Shaping a Minibinder Against a Gordonia Endonuclease Domain

A tryptophan is the most distinctive residue of this site, a patch of helices where hydrophobic side chains lie among charged ones. The target is an endonuclease domain-containing protein from an unclassified Gordonia, possibly one domain of it. All structures and binding outcomes here are computed predictions, not measurements.

Target sequence: MAEARRLVEVAGGDTESAAERLFVDLLRAEEITGWQPQYRVGKWPVDFAWPTERIAVEIDGWAYHQQQRHFERDHRKRNDLVQAGWIVLSYTWHQLNYEVAESMRLLAESLAARRAELH

Starting binder, 72 residues: SRRLTPDEVAERYIRGMVRLYAEYKREKARIERSSGSREEKERRLRRLEDEYRRRIERAVEEYLREYARALQ

In silico complex, binder last:
């Protein structure tokens, strides 16, 4: 575990890119459509968005130590998104990679609920 | 076979993870369709979940190791 953590810290930015690529391929496998990558909600960029359903997805990289540095900003961002009527789903690298079925189920349920509301 | 680049390691990992997920979903559906009792199906689903988790864990560990080597 300690060596794996060290290796991930070295690979930092690339592991986040791989997690996003994995997420896209999982969306394709589930035939989930309606999303846009690198979307902006007001001043806030989000990794993935379903603008019609107002669902935002944030994918955190493996570099856990970075989370404390952006604590205040991340909370303000989440509050602004919620105030604008968005559901914000945040996946840690661990959740996306180790808990694929749960992560995809949560997303699908959120989409279905919002689509039912819009109908 | 030649040493993979970091991007090739990541691409292979992603394809493998999607394949494991698709296999898991297919097997889960097969168990759910089967004629066994509810208890039998639940036991088979638990075994499937455990097997899938172990395969995921191995794939992630291999990816992290190979990714680090490719960065050298």
């Amino acid at each position: 575990m300690a060596e794996a953590r060290r290796l991930v810290e070295v690979a930092g930015g690339d592991t986040e890119s791989a997690a996003e690529r994995l997420f896209v391929d999982l969306l394709r496998a589930e035939e989930i459509t309606g999303w846009q990558p690198q979307y902006r909600v007001g001043k806030w960029p989000v990794d993935f968005a379903w603008p019609t359903e107002r669902i935002a997805v944030e994918i955190d990289g493996w570099a856990y130590h970075q989370q404390q540095r952006h604590f205040e900003r991340d909370h303000r961002k989440r509050n602004d998104l919620v105030q604008a009527g968005w559901i914000v789903l945040s996946y840690t690298w661990h959740q996306l990679n180790y808990e694929v079925a749960e992560s995809m189920r949560l997303l699908a349920e959120s989409l279905a609920a919002r689509r039912a509301e819009l109908h | 076979s030649r040493r993979l680049t970091p991007d090739e390691v990541a691409e292979r990992y992603i394809r493998g993870m999607v394949r494991l997920y698709a296999e898991y979903k297919r097997e889960k559906a097969r168990i759910e369709r089967s004629s066994g009792s509810r208890e039998e199906k639940e036991r088979r689903l638990r075994r499937l979940e455990d097997e899938y988790r172990r395969r995921i864990e191995r794939a992630v560990e291999e990816y992290l190791r190979e990714y680090a080597r490719a960065l050298q």

The binder presents two helices. The first runs along target Arg21, Leu22, Asp25 and Glu30, and the second covers target Trp93, Tyr98 and Val8. Each step mutates the parent sequence, meaning the best binder so far.

The Tyr21Arg + Ala68Val + Leu71Ile variant is predicted to be a far worse binder than the parent sequence. Binder Tyr21 lies against target Leu26, Val100, Ala101 and Met104 and hydrogen bonds to Glu30. On the second helix, Ala68 meets target Leu7 and Leu71 grazes target Ala11. The variant cannot be placed reliably. A charge in the largely hydrophobic pocket is a plausible cause, but the mutations are not separated.

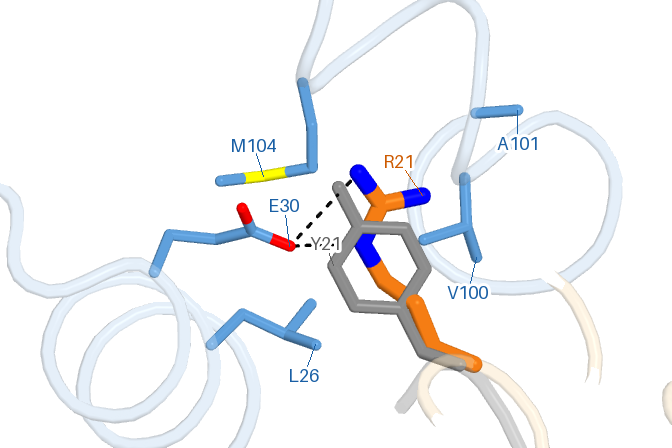
Tyr21Arg beside target Leu26, Glu30, Val100, Ala101 and Met104, with the old side chain gray, the new one orange and target residues blue. These views use one predicted model apiece and draw its polar contacts as dashes; the text goes by what most predictions agree on, which may be fewer bonds.

Engineered into the parent sequence, Tyr63Trp loosens predicted binding. The tyrosine only brushes target Thr15, Ala18 and Trp93. The tryptophan presses against Trp93, and binder Ala68 gains contact with target Ala4. These added contacts do not explain the loss.

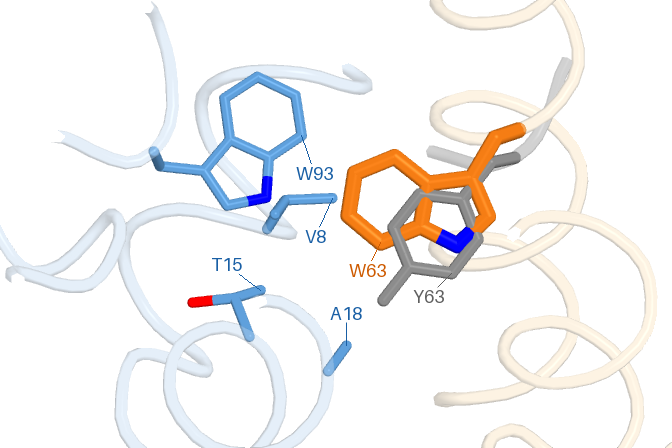
Tyr63Trp with target Val8, Thr15, Ala18 and Trp93.

The binder with Leu64Lys is expected to underperform the parent sequence. The leucine rests on target Val8, whereas the lysine lies against target Trp93, and binder Ala68 loses target Leu7. A flexible, charged side chain probably covers this nonpolar surface less well.

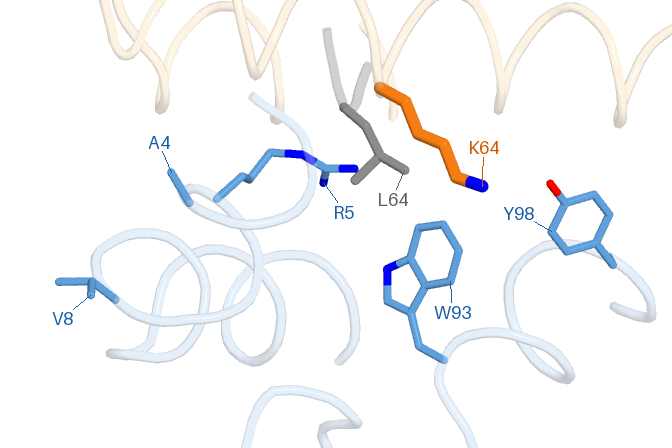
Leu64Lys with target Ala4, Arg5, Val8, Trp93 and Tyr98.

With Glu11Ser + Tyr21Phe on the binder, predicted binding goes up. Binder Glu11 hardly reaches target Arg21, but the shorter serine hydrogen bonds to it. Phe21 keeps the tyrosine's packing while giving up the hydrogen bond to target Glu30, and binder Val18 gains contact with target Leu26. Either mutation could be responsible, and both enter the parent sequence.

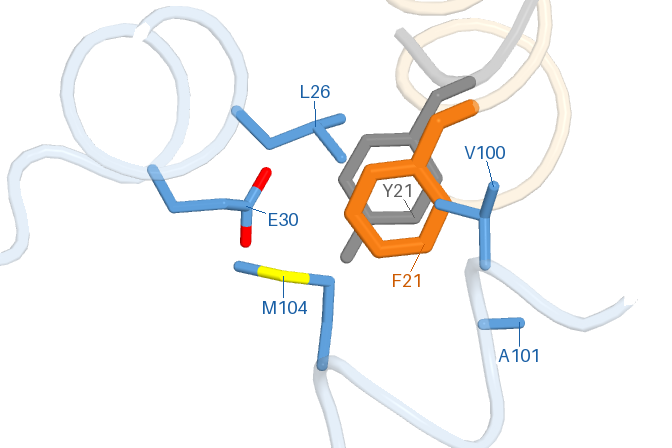
Tyr21Phe with target Leu26, Glu30, Val100, Ala101 and Met104.

The computed binding call for Arg53Gln is essentially no change. The arginine skims target Glu102, while the glutamine hydrogen bonds to the backbone of target Tyr98. A new hydrogen bond need not help, perhaps because water serves these groups equally well. The parent keeps Arg53.

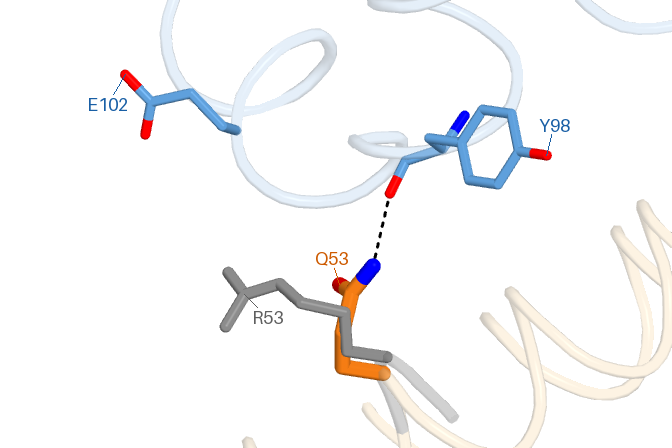
Arg53Gln with target Tyr98 and Glu102.

Relative to the parent sequence, Ser11Tyr + Ile14Gln + Tyr52Phe is predicted to bind far worse. In the parent, Ser11 bonds to target Arg21, Ile14 nestles among target Arg21, Leu22 and Asp25, and Tyr52 has only slight contact with target Val100 and Ala101. No dependable binding arrangement emerges. Crowding at position 11 or lost hydrophobic contact at position 14 could each contribute.

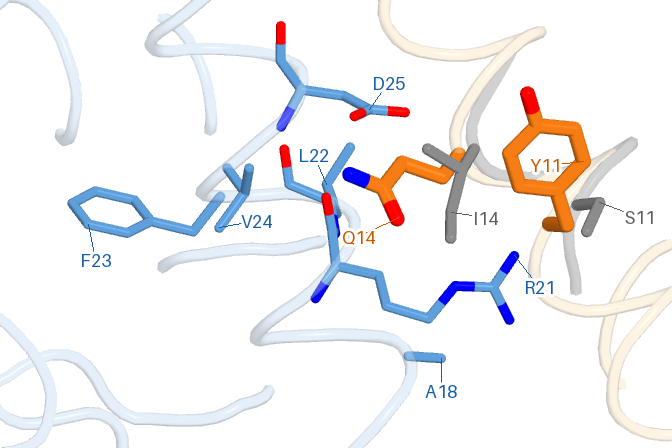
Ile14Gln and Ser11Tyr, overlaid on the earlier pose, near target Arg21, Leu22 and Asp25.

Against this target, the Ile14Phe variant is modelled as a far worse binder than the parent sequence. The ring touches target Ala18, Arg21 and Leu22 but gives up Asp25. Binder Ser11 also loses its hydrogen bond to target Arg21, and binder Phe21 loses target Leu26. Both side chains are hydrophobic, so the likely problem is shape, with the ring disturbing contacts along the helix.

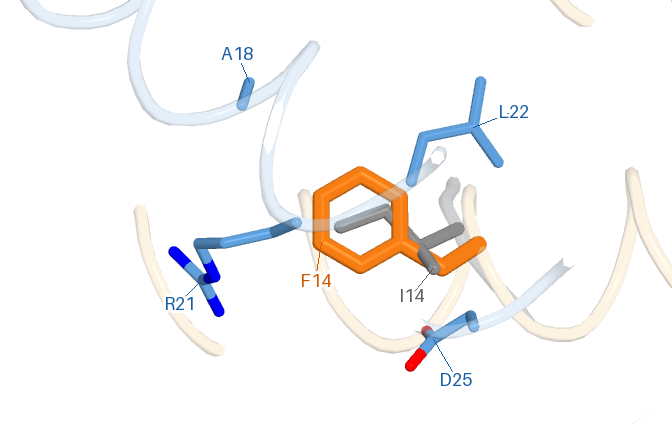
Ile14Phe with target Ala18, Arg21, Leu22 and Asp25.

Introduced into the parent sequence, Met17Ser tightens predicted binding. The methionine lies against target Leu22 and Asn97, while the serine only grazes target Leu22 and Val100. Reduced contact does not itself explain a gain, though a small residue may let the helix settle more comfortably. Ser17 is carried forward.

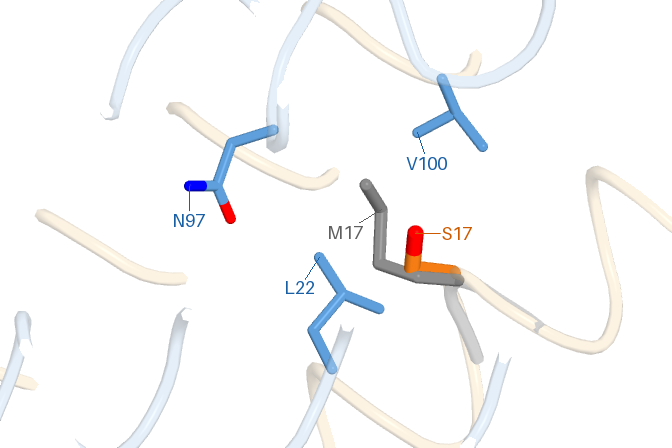
Met17Ser with target Leu22, Asn97 and Val100.

The binder with Val18Pro + Val60Thr is predicted to fall far below the parent sequence. Binder Val18 contacts target Asp25 and Leu26, and binder Val60 sits among target Trp93, Asn97 and Tyr98. The variant's position is uncertain. Proline tends to break a helix, and threonine brings a hydroxyl into an aromatic niche, so either could be at fault.

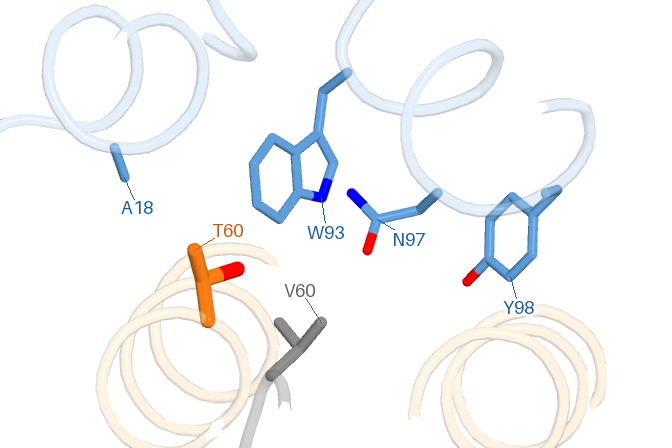
Val60Thr with target Ala18, Trp93, Asn97 and Tyr98.

With Phe21Tyr on the binder, predicted binding stays about flat. The ring keeps its neighbors and regains the hydrogen bond to target Glu30, while binder Leu71 gains contact with target Ala11. The hydroxyl thus appears dispensable, which suggests that Glu11Ser supplied the earlier gain, although the background now includes Ser17. Phe21 stays.

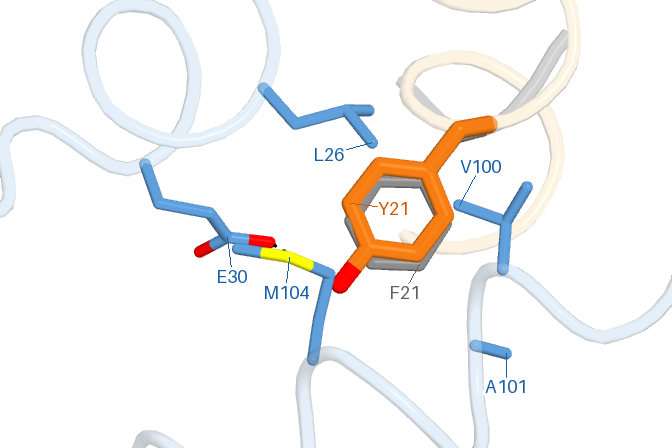
Phe21Tyr with target Leu26, Glu30, Val100, Ala101 and Met104.

The computed call for Asp7Arg + Ile56Asp + Leu71Thr is a large loss. Position 7 gives up a salt bridge with target Arg21, and position 56 leaves target Tyr98. The binder adopts a different pose, with Asp56 faintly touching target His75 and Arg78, and Thr71, whose predecessor brushed target Ala11, meeting target Ala113. Reversing a paired charge and charging a hydrophobic contact may together undermine the original arrangement.

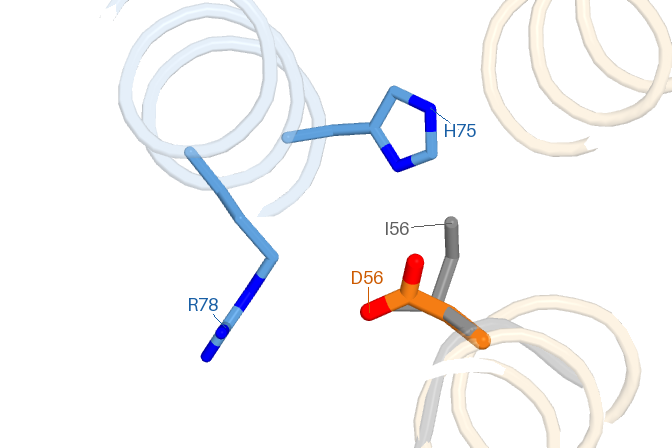
Ile56Asp near target His75 and Arg78, with the old binder overlaid on the new pose.

Relative to the parent sequence, Ala10Asp + Ala22Val + Ser37Gly is expected to bind better. Binder Ala10 only skims target Ala18 and Arg21, whereas Asp10 sits against Ala18. Its charge may suit the nearby arginine, though no salt bridge appears. Binder Val22 makes a light new contact with target Ala29, and loop position 37 has no steady contact before or after. All three are carried forward, with the credit unresolved.

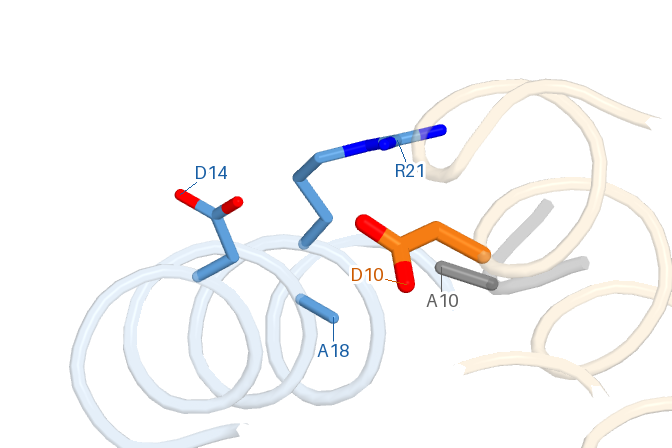
Ala10Asp with target Asp14, Ala18 and Arg21.

The Lys25Val + Val60Gly variant is predicted to be a far worse binder than the parent sequence, and it finds no reliable placement. Valine cannot replace the salt bridge from binder Lys25 to target Glu30. Glycine removes the side chain that meets target Trp93, Asn97 and Tyr98, and may also weaken the helix.

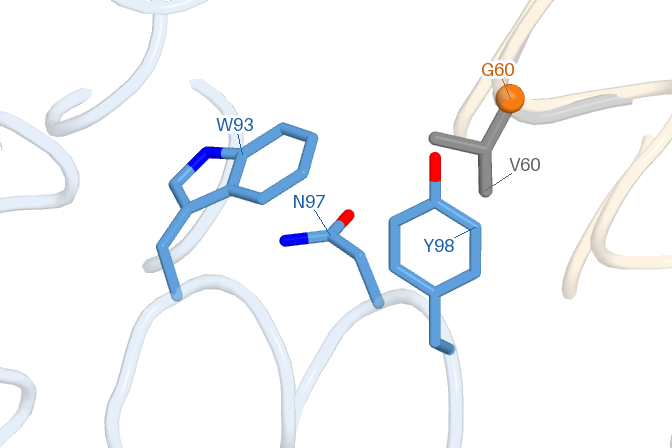
Val60Gly, overlaid on the earlier pose, with target Trp93, Asn97 and Tyr98.

Engineered into the parent sequence, Lys25Asn + Ile56Glu + Val60Leu greatly loosens predicted binding. Asparagine lacks the charge that pairs with target Glu30, glutamate replaces a hydrophobic partner of target Tyr98, and leucine may overfill the space beside target Trp93. Without a trustworthy model of the complex, these remain possibilities.

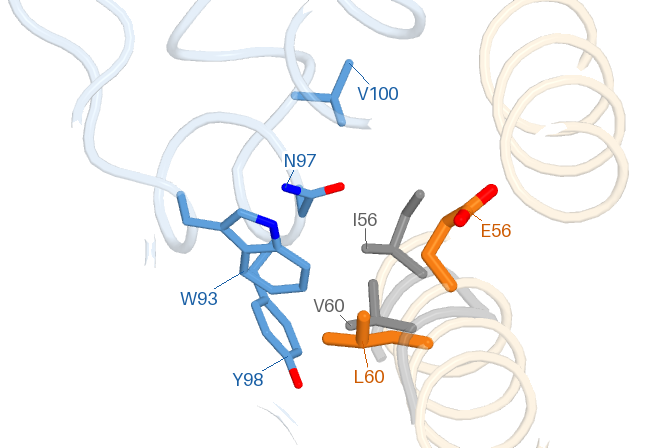
Val60Leu and Ile56Glu, overlaid on the earlier pose, with target Trp93, Asn97, Tyr98 and Val100.

The binder with Lys25Arg + Ile56Val + Tyr63Glu is expected to underperform the parent sequence by a wide margin, and its docking is unresolved. The first two mutations conserve the chemistry facing target Glu30 and Tyr98. Suspicion therefore falls on the third, which replaces a ring resting on target Thr15 with a charge, but it is not tested alone.

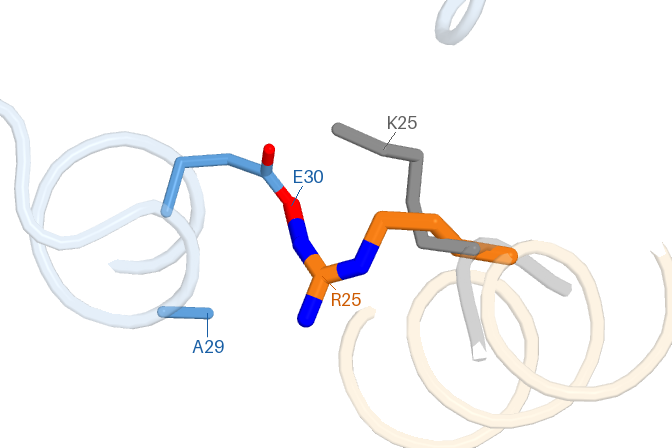
Lys25Arg with target Ala29 and Glu30.

With Ser11Trp + Val60Gln on the binder, predicted binding drops sharply and no convincing pose remains. A bulky ring replaces the serine bonded to target Arg21, and a polar amide replaces the valine beside target Trp93 and Tyr98. Either could spoil the fit.

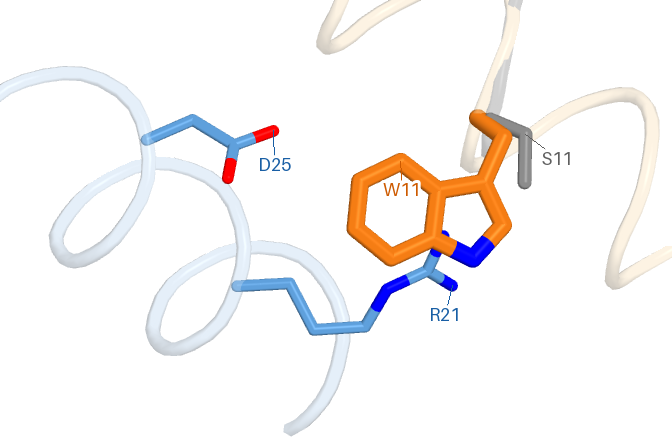
Ser11Trp, overlaid on the earlier pose, with target Arg21 and Asp25.

The best design carries Ala10Asp + Glu11Ser + Met17Ser + Tyr21Phe + Ala22Val + Ser37Gly. It is predicted to bind far better than the starting binder, through a confidently modelled interface.

Final binder: SRRLTPDEVDSRYIRGSVRLFVEYKREKARIERSSGGREEKERRLRRLEDEYRRRIERAVEEYLREYARALQ

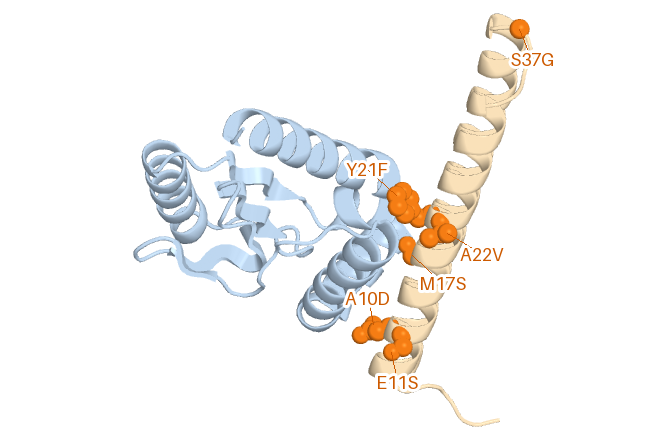
The final complex, with the target pale blue, the binder pale orange and side chains that differ from the start as orange spheres.

On the binder's first helix, the predictions favor isoleucine at 14 against target Leu22, and phenylalanine or tyrosine at 21 against target Leu26, Val100, Ala101 and Met104. They favor serine over methionine at 17 and, less directly, serine at 11 facing target Arg21. Binder Tyr13 and Lys25 supply polar links to target Asn97 and Glu30.

On the second helix, the favored design keeps Ile56 and Val60 against target Tyr98, Tyr63 against target Thr15, and Leu64 against target Val8 and Trp93, while Tyr67 hydrogen bonds to target Asp14. Every variant altering position 25, 56 or 60 fares far worse in prediction, though always with other mutations present.

The clearest things to avoid are phenylalanine at 14, tryptophan at 63 and lysine at 64. Combined mutations also caution against large rings at 11, proline at 18 and charges at hydrophobic contacts. Overall, the predictions favor well-fitted side chains over added bulk or extra hydrogen bonds.